The nanobody covered a helical patch and an adjoining loop on DNA polymerase subunit beta from Oscillatoriales, a surface with hydrophobic side chains in the middle and polar ones around the rim.

Target sequence: MKIREILQQKREEILNLAAQHGASNIRIFGSVARDEEREDSDIDFLVDMESDRSLLDRIGLIQDLEDLLGLSTVLK

Starting nanobody: QVQLQESGGGLVQAGGSLRLSCAASGNISGITAKGWYRQAPGKEREFVAGIARTLPEYADSVKGRFTISRDNAKNTVYLQMNSLKPEDTAVYYCAAALPGYKGNYWGQGTQVTVSS

All structures and binding changes here were computed, not measured. Numbering is sequential along each chain rather than by an antibody scheme, and residues belong to the nanobody unless marked as the target's. Each step was built on and compared with the current lead, the best design up to that point, and only improvements were carried forward.

## Step 1: Position 99

Pro99 to Ile was predicted to be strongly favorable, and became the current lead. In CDR3, the proline had only grazed target Gln20, whereas isoleucine packed against target Gln20 and His21. The longer hydrophobic side chain probably covered this edge better, though freeing the backbone from proline's ring may also have mattered. Nearby, Tyr101 gained a backbone hydrogen bond to target Arg53, and Lys102 a salt bridge to target Asp52.

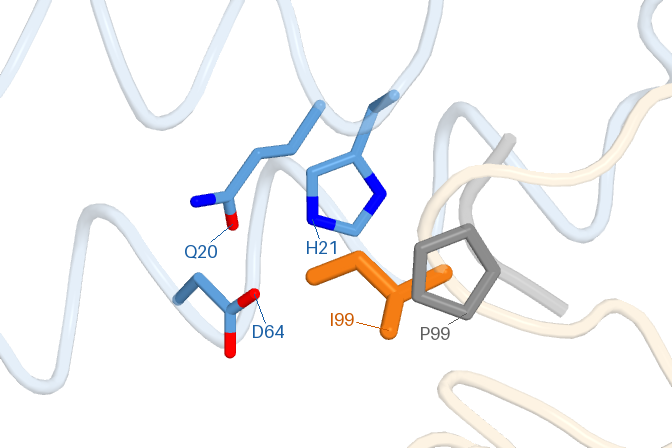
Pro99 to Ile beside target Gln20 and His21, with the old side chain gray, the new one orange and target residues blue. The close-ups each come from a single predicted structure, whose polar contacts are dashed; the discussion ignores those that don't recur across predictions.

## Step 2: Positions 28, 32, 57, 104

With Ile28 to Val, Thr32 to Ala, Glu57 to Met and Asn104 to Asp, predicted affinity was about unchanged. Ala32 made less contact with target His21 and Gly60, while Met57 still rested on target Ile59. Asp104 kept the hydrogen bond to target Ser54 but sat near the like-charged target Asp57, and Lys102 lost its salt bridge. The contacts did not explain why this cost so little.

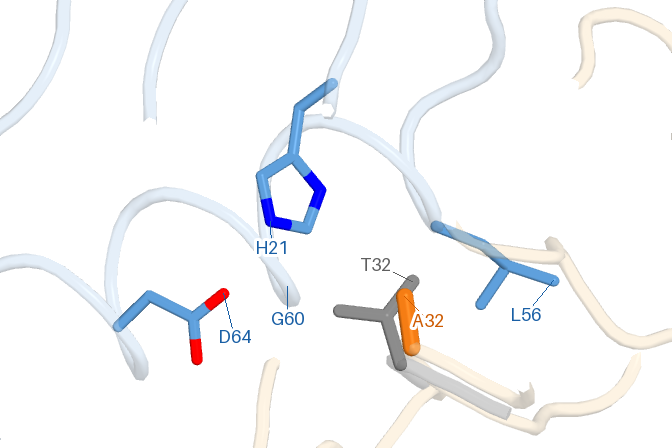
Thr32 to Ala near target His21 and Gly60.

## Step 3: Positions 34, 101, 102

According to the model, Lys34 to Met, Tyr101 to Glu and Lys102 to Arg likely enhanced binding, and all three were kept. Contacts at 34 and 101 stayed as they were, but Arg102 formed salt bridges to target Glu50 and Asp52, where lysine had reached only the latter. Arginine's broad charged group suits an acidic loop, although its contribution was not isolated.

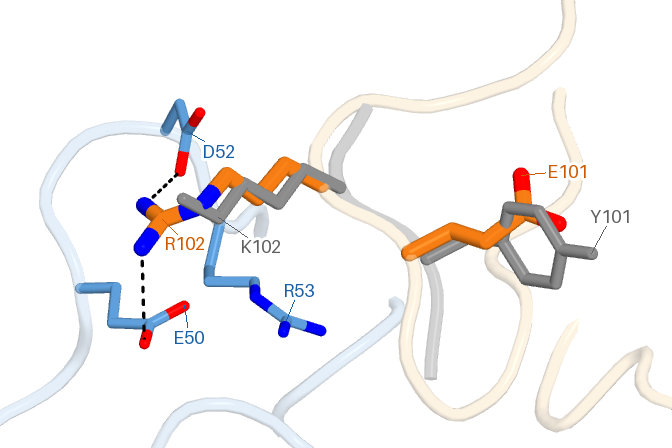
Lys102 to Arg and Tyr101 to Glu with target Glu50, Asp52 and Arg53.

## Step 4: Positions 32, 34, 52

Thr32 to Val, Met34 to Ile and Ala52 to Gly were computed to be strongly unfavorable. Valine lacked the hydroxyl for threonine's hydrogen bond to target His21, and glycine removed the methyl group lying against target Ile59 and Gln63. Position 34 remained marginal. Lost packing at 52 was one plausible cause.

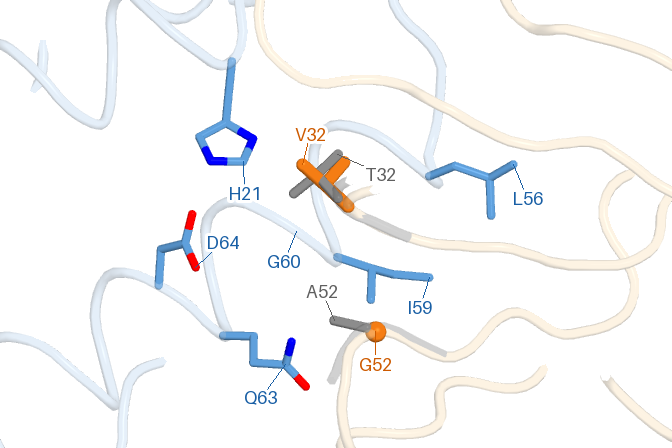
Thr32 to Val and Ala52 to Gly with target His21, Ile59 and Gln63.

## Step 5: Position 32

With Thr32 to Ala alone, expected affinity stayed about level. The hydrogen bond to target His21 disappeared, packing on target His21 and Gly60 faded, and Ile99 also came away from that histidine. These contacts apparently contributed little.

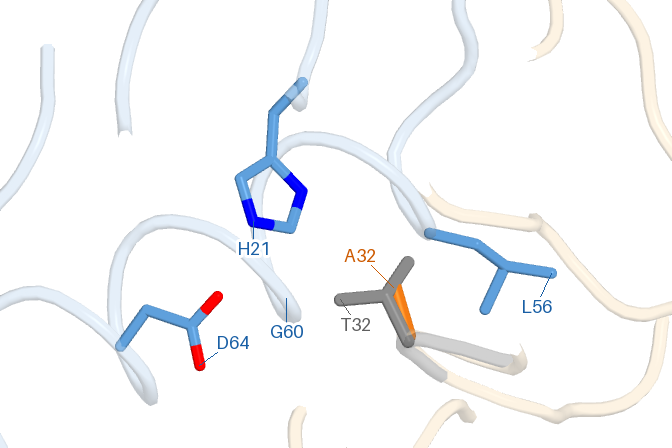
Thr32 to Ala beside target His21 and Gly60.

## Step 6: Positions 32, 99, 102, 103

The model indicated that Thr32 to Ile, Ile99 to Pro, Arg102 to Lys and Gly103 to Glu greatly diminished binding. Ile32 lost the hydrogen bond to target His21, Pro99 only brushed target Gln20, and Lys102 made no salt bridges. Glu103 lost glycine's backbone hydrogen bond with target Asp52. Restoring proline probably hurt, given step 1, but the others may have shared the blame.

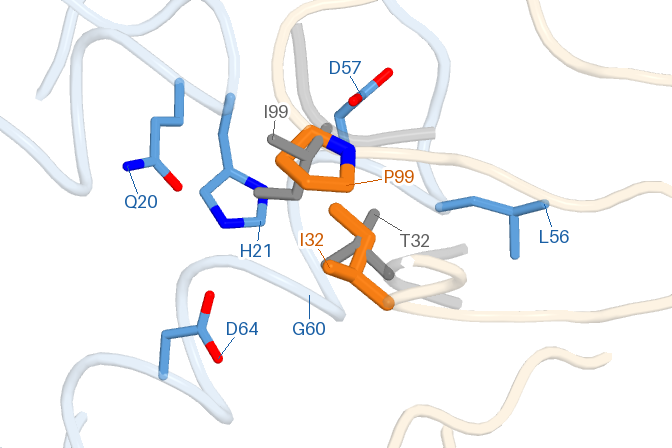
Thr32 to Ile and Ile99 to Pro near target Gln20 and His21.

## Step 7: Positions 32, 35, 55, 102

Thr32 to Ile, Gly35 to Ser, Leu55 to Ile and Arg102 to Ile were strongly unfavorable in the prediction. The old residues spanned the site, from target Glu50 to Gln63. The variant could not be placed reliably, so there were no new contacts to explain the drop.

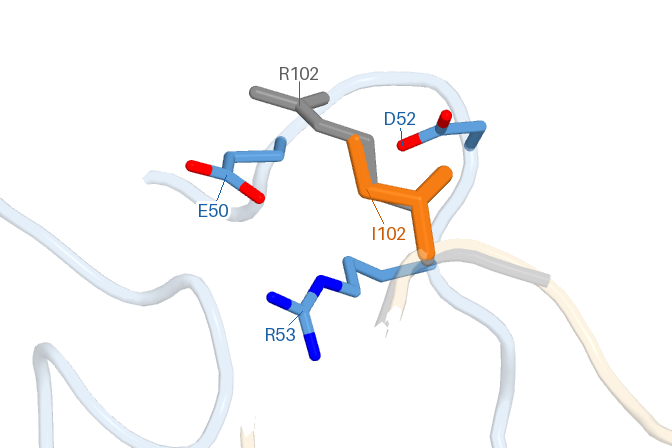
Arg102 to Ile laid onto the earlier design's pose, near target Glu50 and Asp52.

## Step 8: Positions 33, 52, 97, 98

Once Ala33 to Pro, Ala52 to Phe, Ala97 to Pro and Leu98 to Ser were in, predicted affinity was much lower. The three alanines had sat against the target helix carrying Leu56, Ile59 and Gln63. A bulky ring might have crowded it, or the prolines distorted the loops, but no dependable pose emerged to check this.

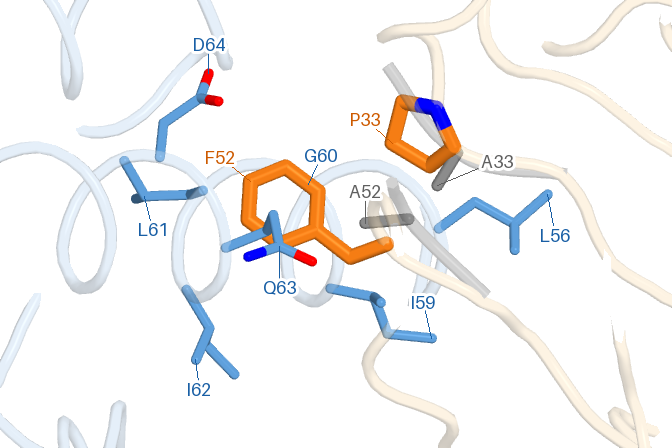
Ala52 to Phe and Ala33 to Pro on the earlier design's pose, with target Leu56, Ile59 and Gln63.

## Step 9: Position 28

By the model's account, Ile28 to Val likely had no effect on binding. Neither side chain made steady contact with the target, so trimming one carbon presumably left the interface alone.

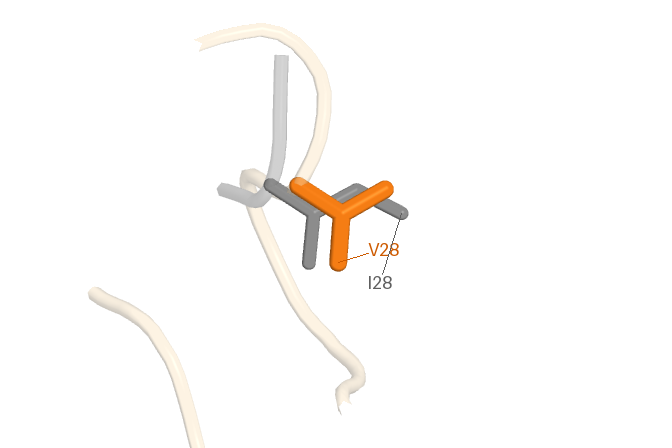
Ile28 to Val, with no target residue close enough to draw.

## Step 10: Positions 35, 52, 54, 99

Gly35 to Ile, Ala52 to His, Thr54 to Gln and Ile99 to Leu were predicted to be very unfavorable. Thr54 had hydrogen bonded to target Gln63, and Gly35 and Ala52 lay close to the same helix. Enlarging all three may have prevented a close approach, though the variant's placement was too uncertain to tell.

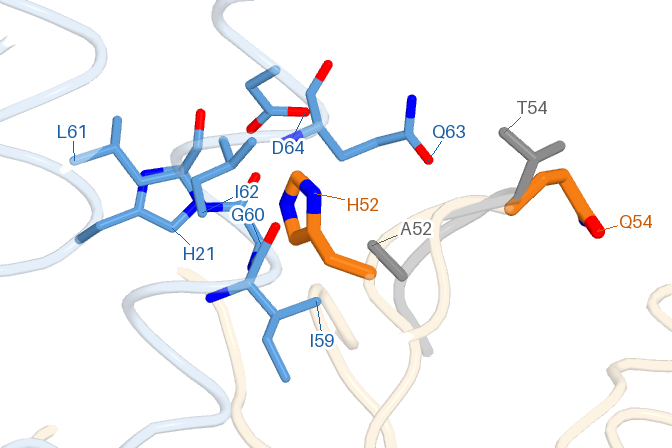
Ala52 to His and Thr54 to Gln on the earlier design's pose, near target Ile59 and Gln63.

## Step 11: Position 50

With Gly50 to Leu, computed affinity fell sharply. This CDR2 glycine had only skimmed target Leu56 and Ile59, yet replacing it left no convincing binding mode. There was probably no room for leucine: a lightly contacting glycine does not necessarily mark a cavity to fill.

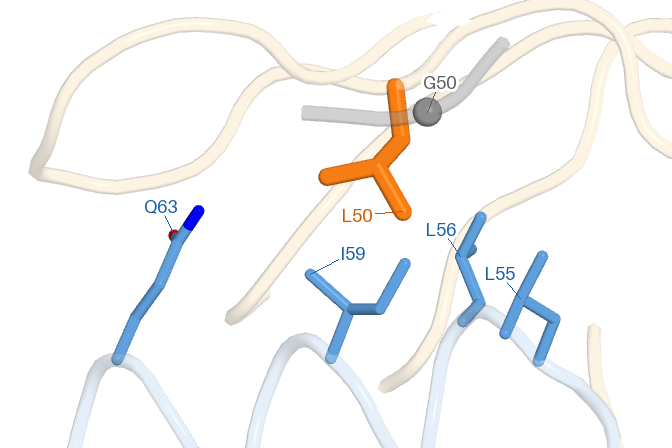
Gly50 to Leu beside target Leu56 and Ile59.

## Step 12: Position 53

The model suggested that Arg53 to Phe diminished binding. Phenylalanine preserved the backbone hydrogen bond and packing with target Gln63, but could not replace the salt bridge to target Asp67. The charge likely mattered, although Thr32, Ala97 and Ile99 also lost some packing.

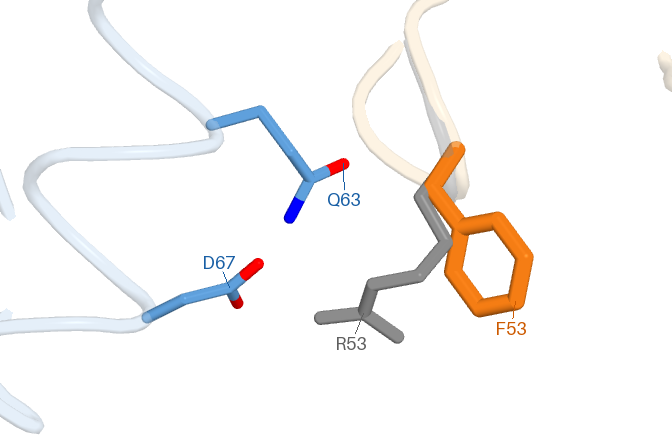
Arg53 to Phe with target Gln63 and Asp67.

## Step 13: Positions 55, 57, 99, 102

Leu55 to Ile, Glu57 to Lys, Ile99 to Ala and Arg102 to Asn had little predicted net effect. Ile55 added contact with target Glu66, and Lys57 stayed on target Ile59. Ala99 gave up most of isoleucine's packing, while Asn102 traded salt bridges for hydrogen bonds to target Asp52 and Arg53. Gains may have offset losses, or position 99 may chiefly have needed to be free of proline.

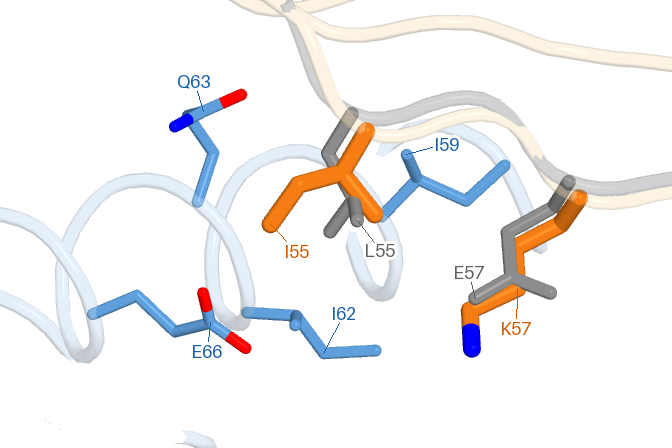
Leu55 to Ile and Glu57 to Lys with target Ile59, Ile62 and Glu66.

## Step 14: Position 102

After Arg102 to His, modelled affinity was about the same. Histidine lost both salt bridges but still lay against target Asp52, suggesting that a polar residue could serve here without them.

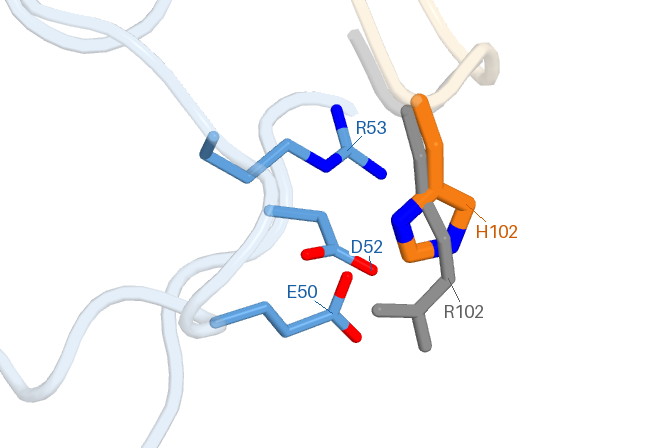
Arg102 to His near target Glu50 and Asp52.

## Step 15: Positions 51, 52, 53, 99

In the model, Ile51 to Met, Ala52 to Lys, Arg53 to Phe and Ile99 to Leu greatly weakened binding. Lys52 kept contact with target Ile59 but lost target Gln63, and neither Phe53 nor Leu99 held any steady contact. Since Phe53 alone had stayed on target Gln63, the long lysine may have displaced CDR2.

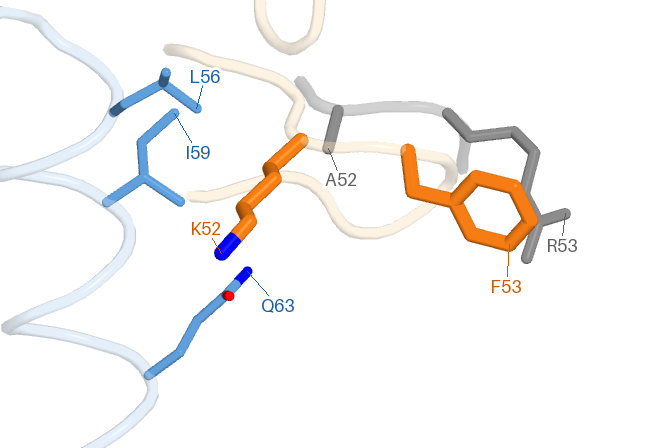
Ala52 to Lys and Arg53 to Phe near target Ile59 and Gln63, with the old binder laid onto the new pose.

## Step 16: Positions 30, 32, 56, 57

Gly30 to Ser, Thr32 to Ala, Pro56 to Ala and Glu57 to Arg were computed to be favorable, and entered the current lead. The contacts did not explain why. Positions 30 and 56 stayed off the target, Ala32 shed contacts as before, and Arg57 lay on target Ile59 as glutamate had. Altered loop flexibility or added positive charge facing an acidic rim could have contributed.

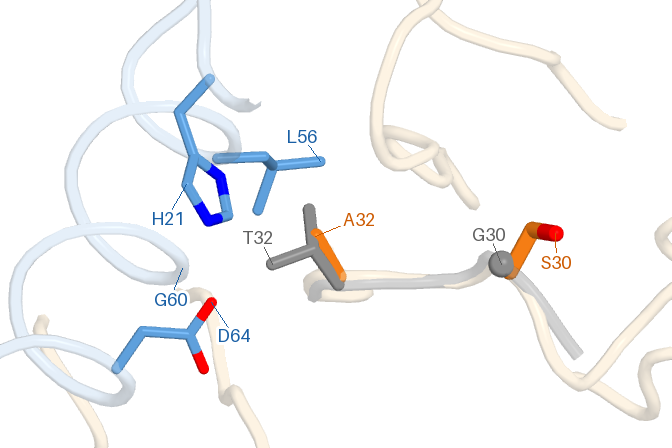
Thr32 to Ala and Gly30 to Ser, with target His21 and Gly60.

## Step 17: Position 102

Once Arg102 to Ile was in the sequence, predicted affinity was lower. Isoleucine packed against target Asp52, but the salt bridge to target Glu50 vanished, as did Gly103's backbone hydrogen bond with target Asp52. Because histidine had dropped the salt bridges harmlessly in the previous lead, lost polarity or backbone pairing seemed the likelier cause.

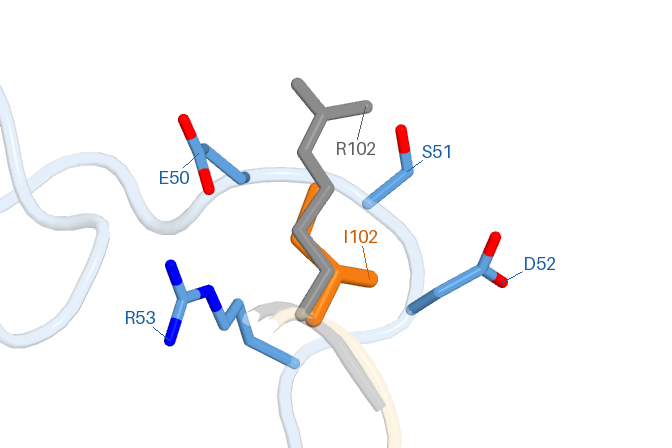
Arg102 to Ile beside target Glu50 and Asp52.

## Step 18: Positions 30, 34, 52, 56

According to the model, Ser30 to Gly, Met34 to Ile, Ala52 to Gly and Ala56 to Pro likely reduced binding. Only position 52 changed its contacts, loosening from target Ile59 and Gln63. This echoed step 4, but both variants also carried Ile34, so glycine's role remained an inference.

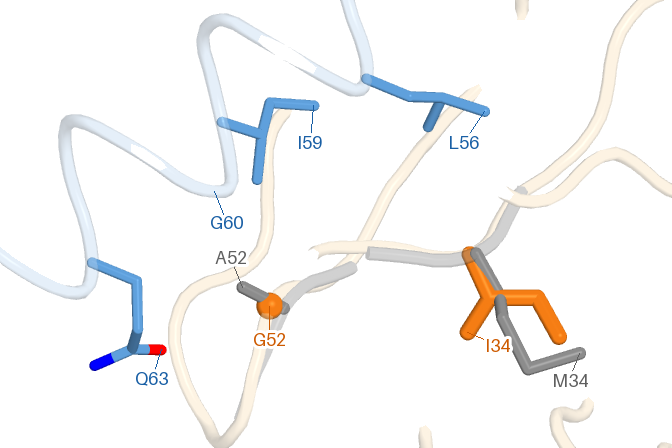
Ala52 to Gly and Met34 to Ile with target Leu56, Ile59 and Gln63.

## Step 19: Positions 33, 50, 54, 101

Ala33 to Ile, Gly50 to Met, Thr54 to Ser and Glu101 to Gln were predicted to be strongly unfavorable. No trustworthy pose was found. Ala33 and Gly50 had both faced target Leu56 and Ile59, so crowding was plausible, as in step 11.

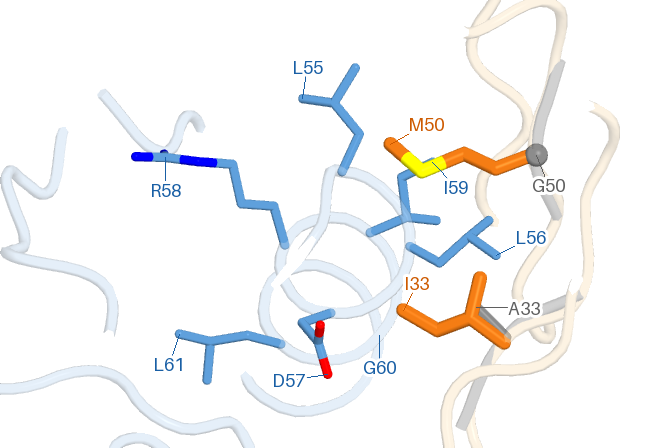
Ala33 to Ile and Gly50 to Met on the earlier design's pose, near target Leu56 and Ile59.

## What the predictions favored

The best design came from step 16, included the mutations from steps 1 and 3, and was predicted to bind far better than the start, with a confidently modelled interface.

Final nanobody: QVQLQESGGGLVQAGGSLRLSCAASGNISSIAAMGWYRQAPGKEREFVAGIARTLARYADSVKGRFTISRDNAKNTVYLQMNSLKPEDTAVYYCAAALIGERGNYWGQGTQVTVSS

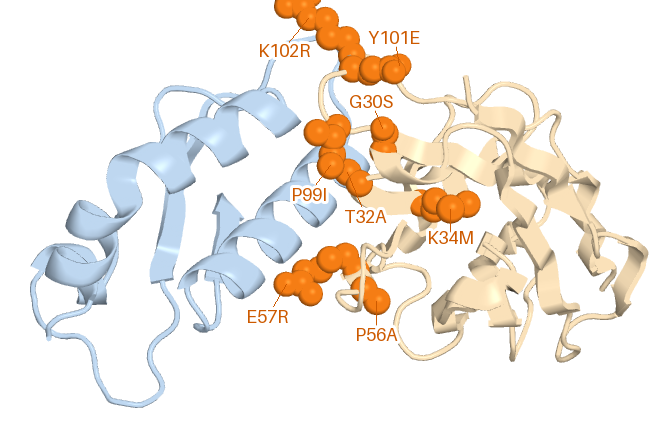
The final complex, with the target pale blue, the nanobody pale orange and side chains that differ from the start as orange spheres.

The predictions favored a close fit over target Leu55, Leu56 and Ile59, supplied by framework Tyr37 and Phe47, which were never varied, and small residues at 33, 50, 52 and 97. In CDR2, Arg53, Thr54 and Leu55 held target Gln63 through backbone hydrogen bonds, with the arginine also pairing with target Asp67. CDR3 did well with isoleucine at 99 against target Gln20, a polar or positive residue at 102, and Gly100 and Gly103 bonding to the target's backbone. Conservative changes at 28 and alanine at 32 were tolerated.

The single mutations argued against bulk at 50, proline at 99, and hydrophobic replacements for the arginines at 53 and 102. Position 52 seemed best left as alanine, although every alternative there was tried alongside other mutations.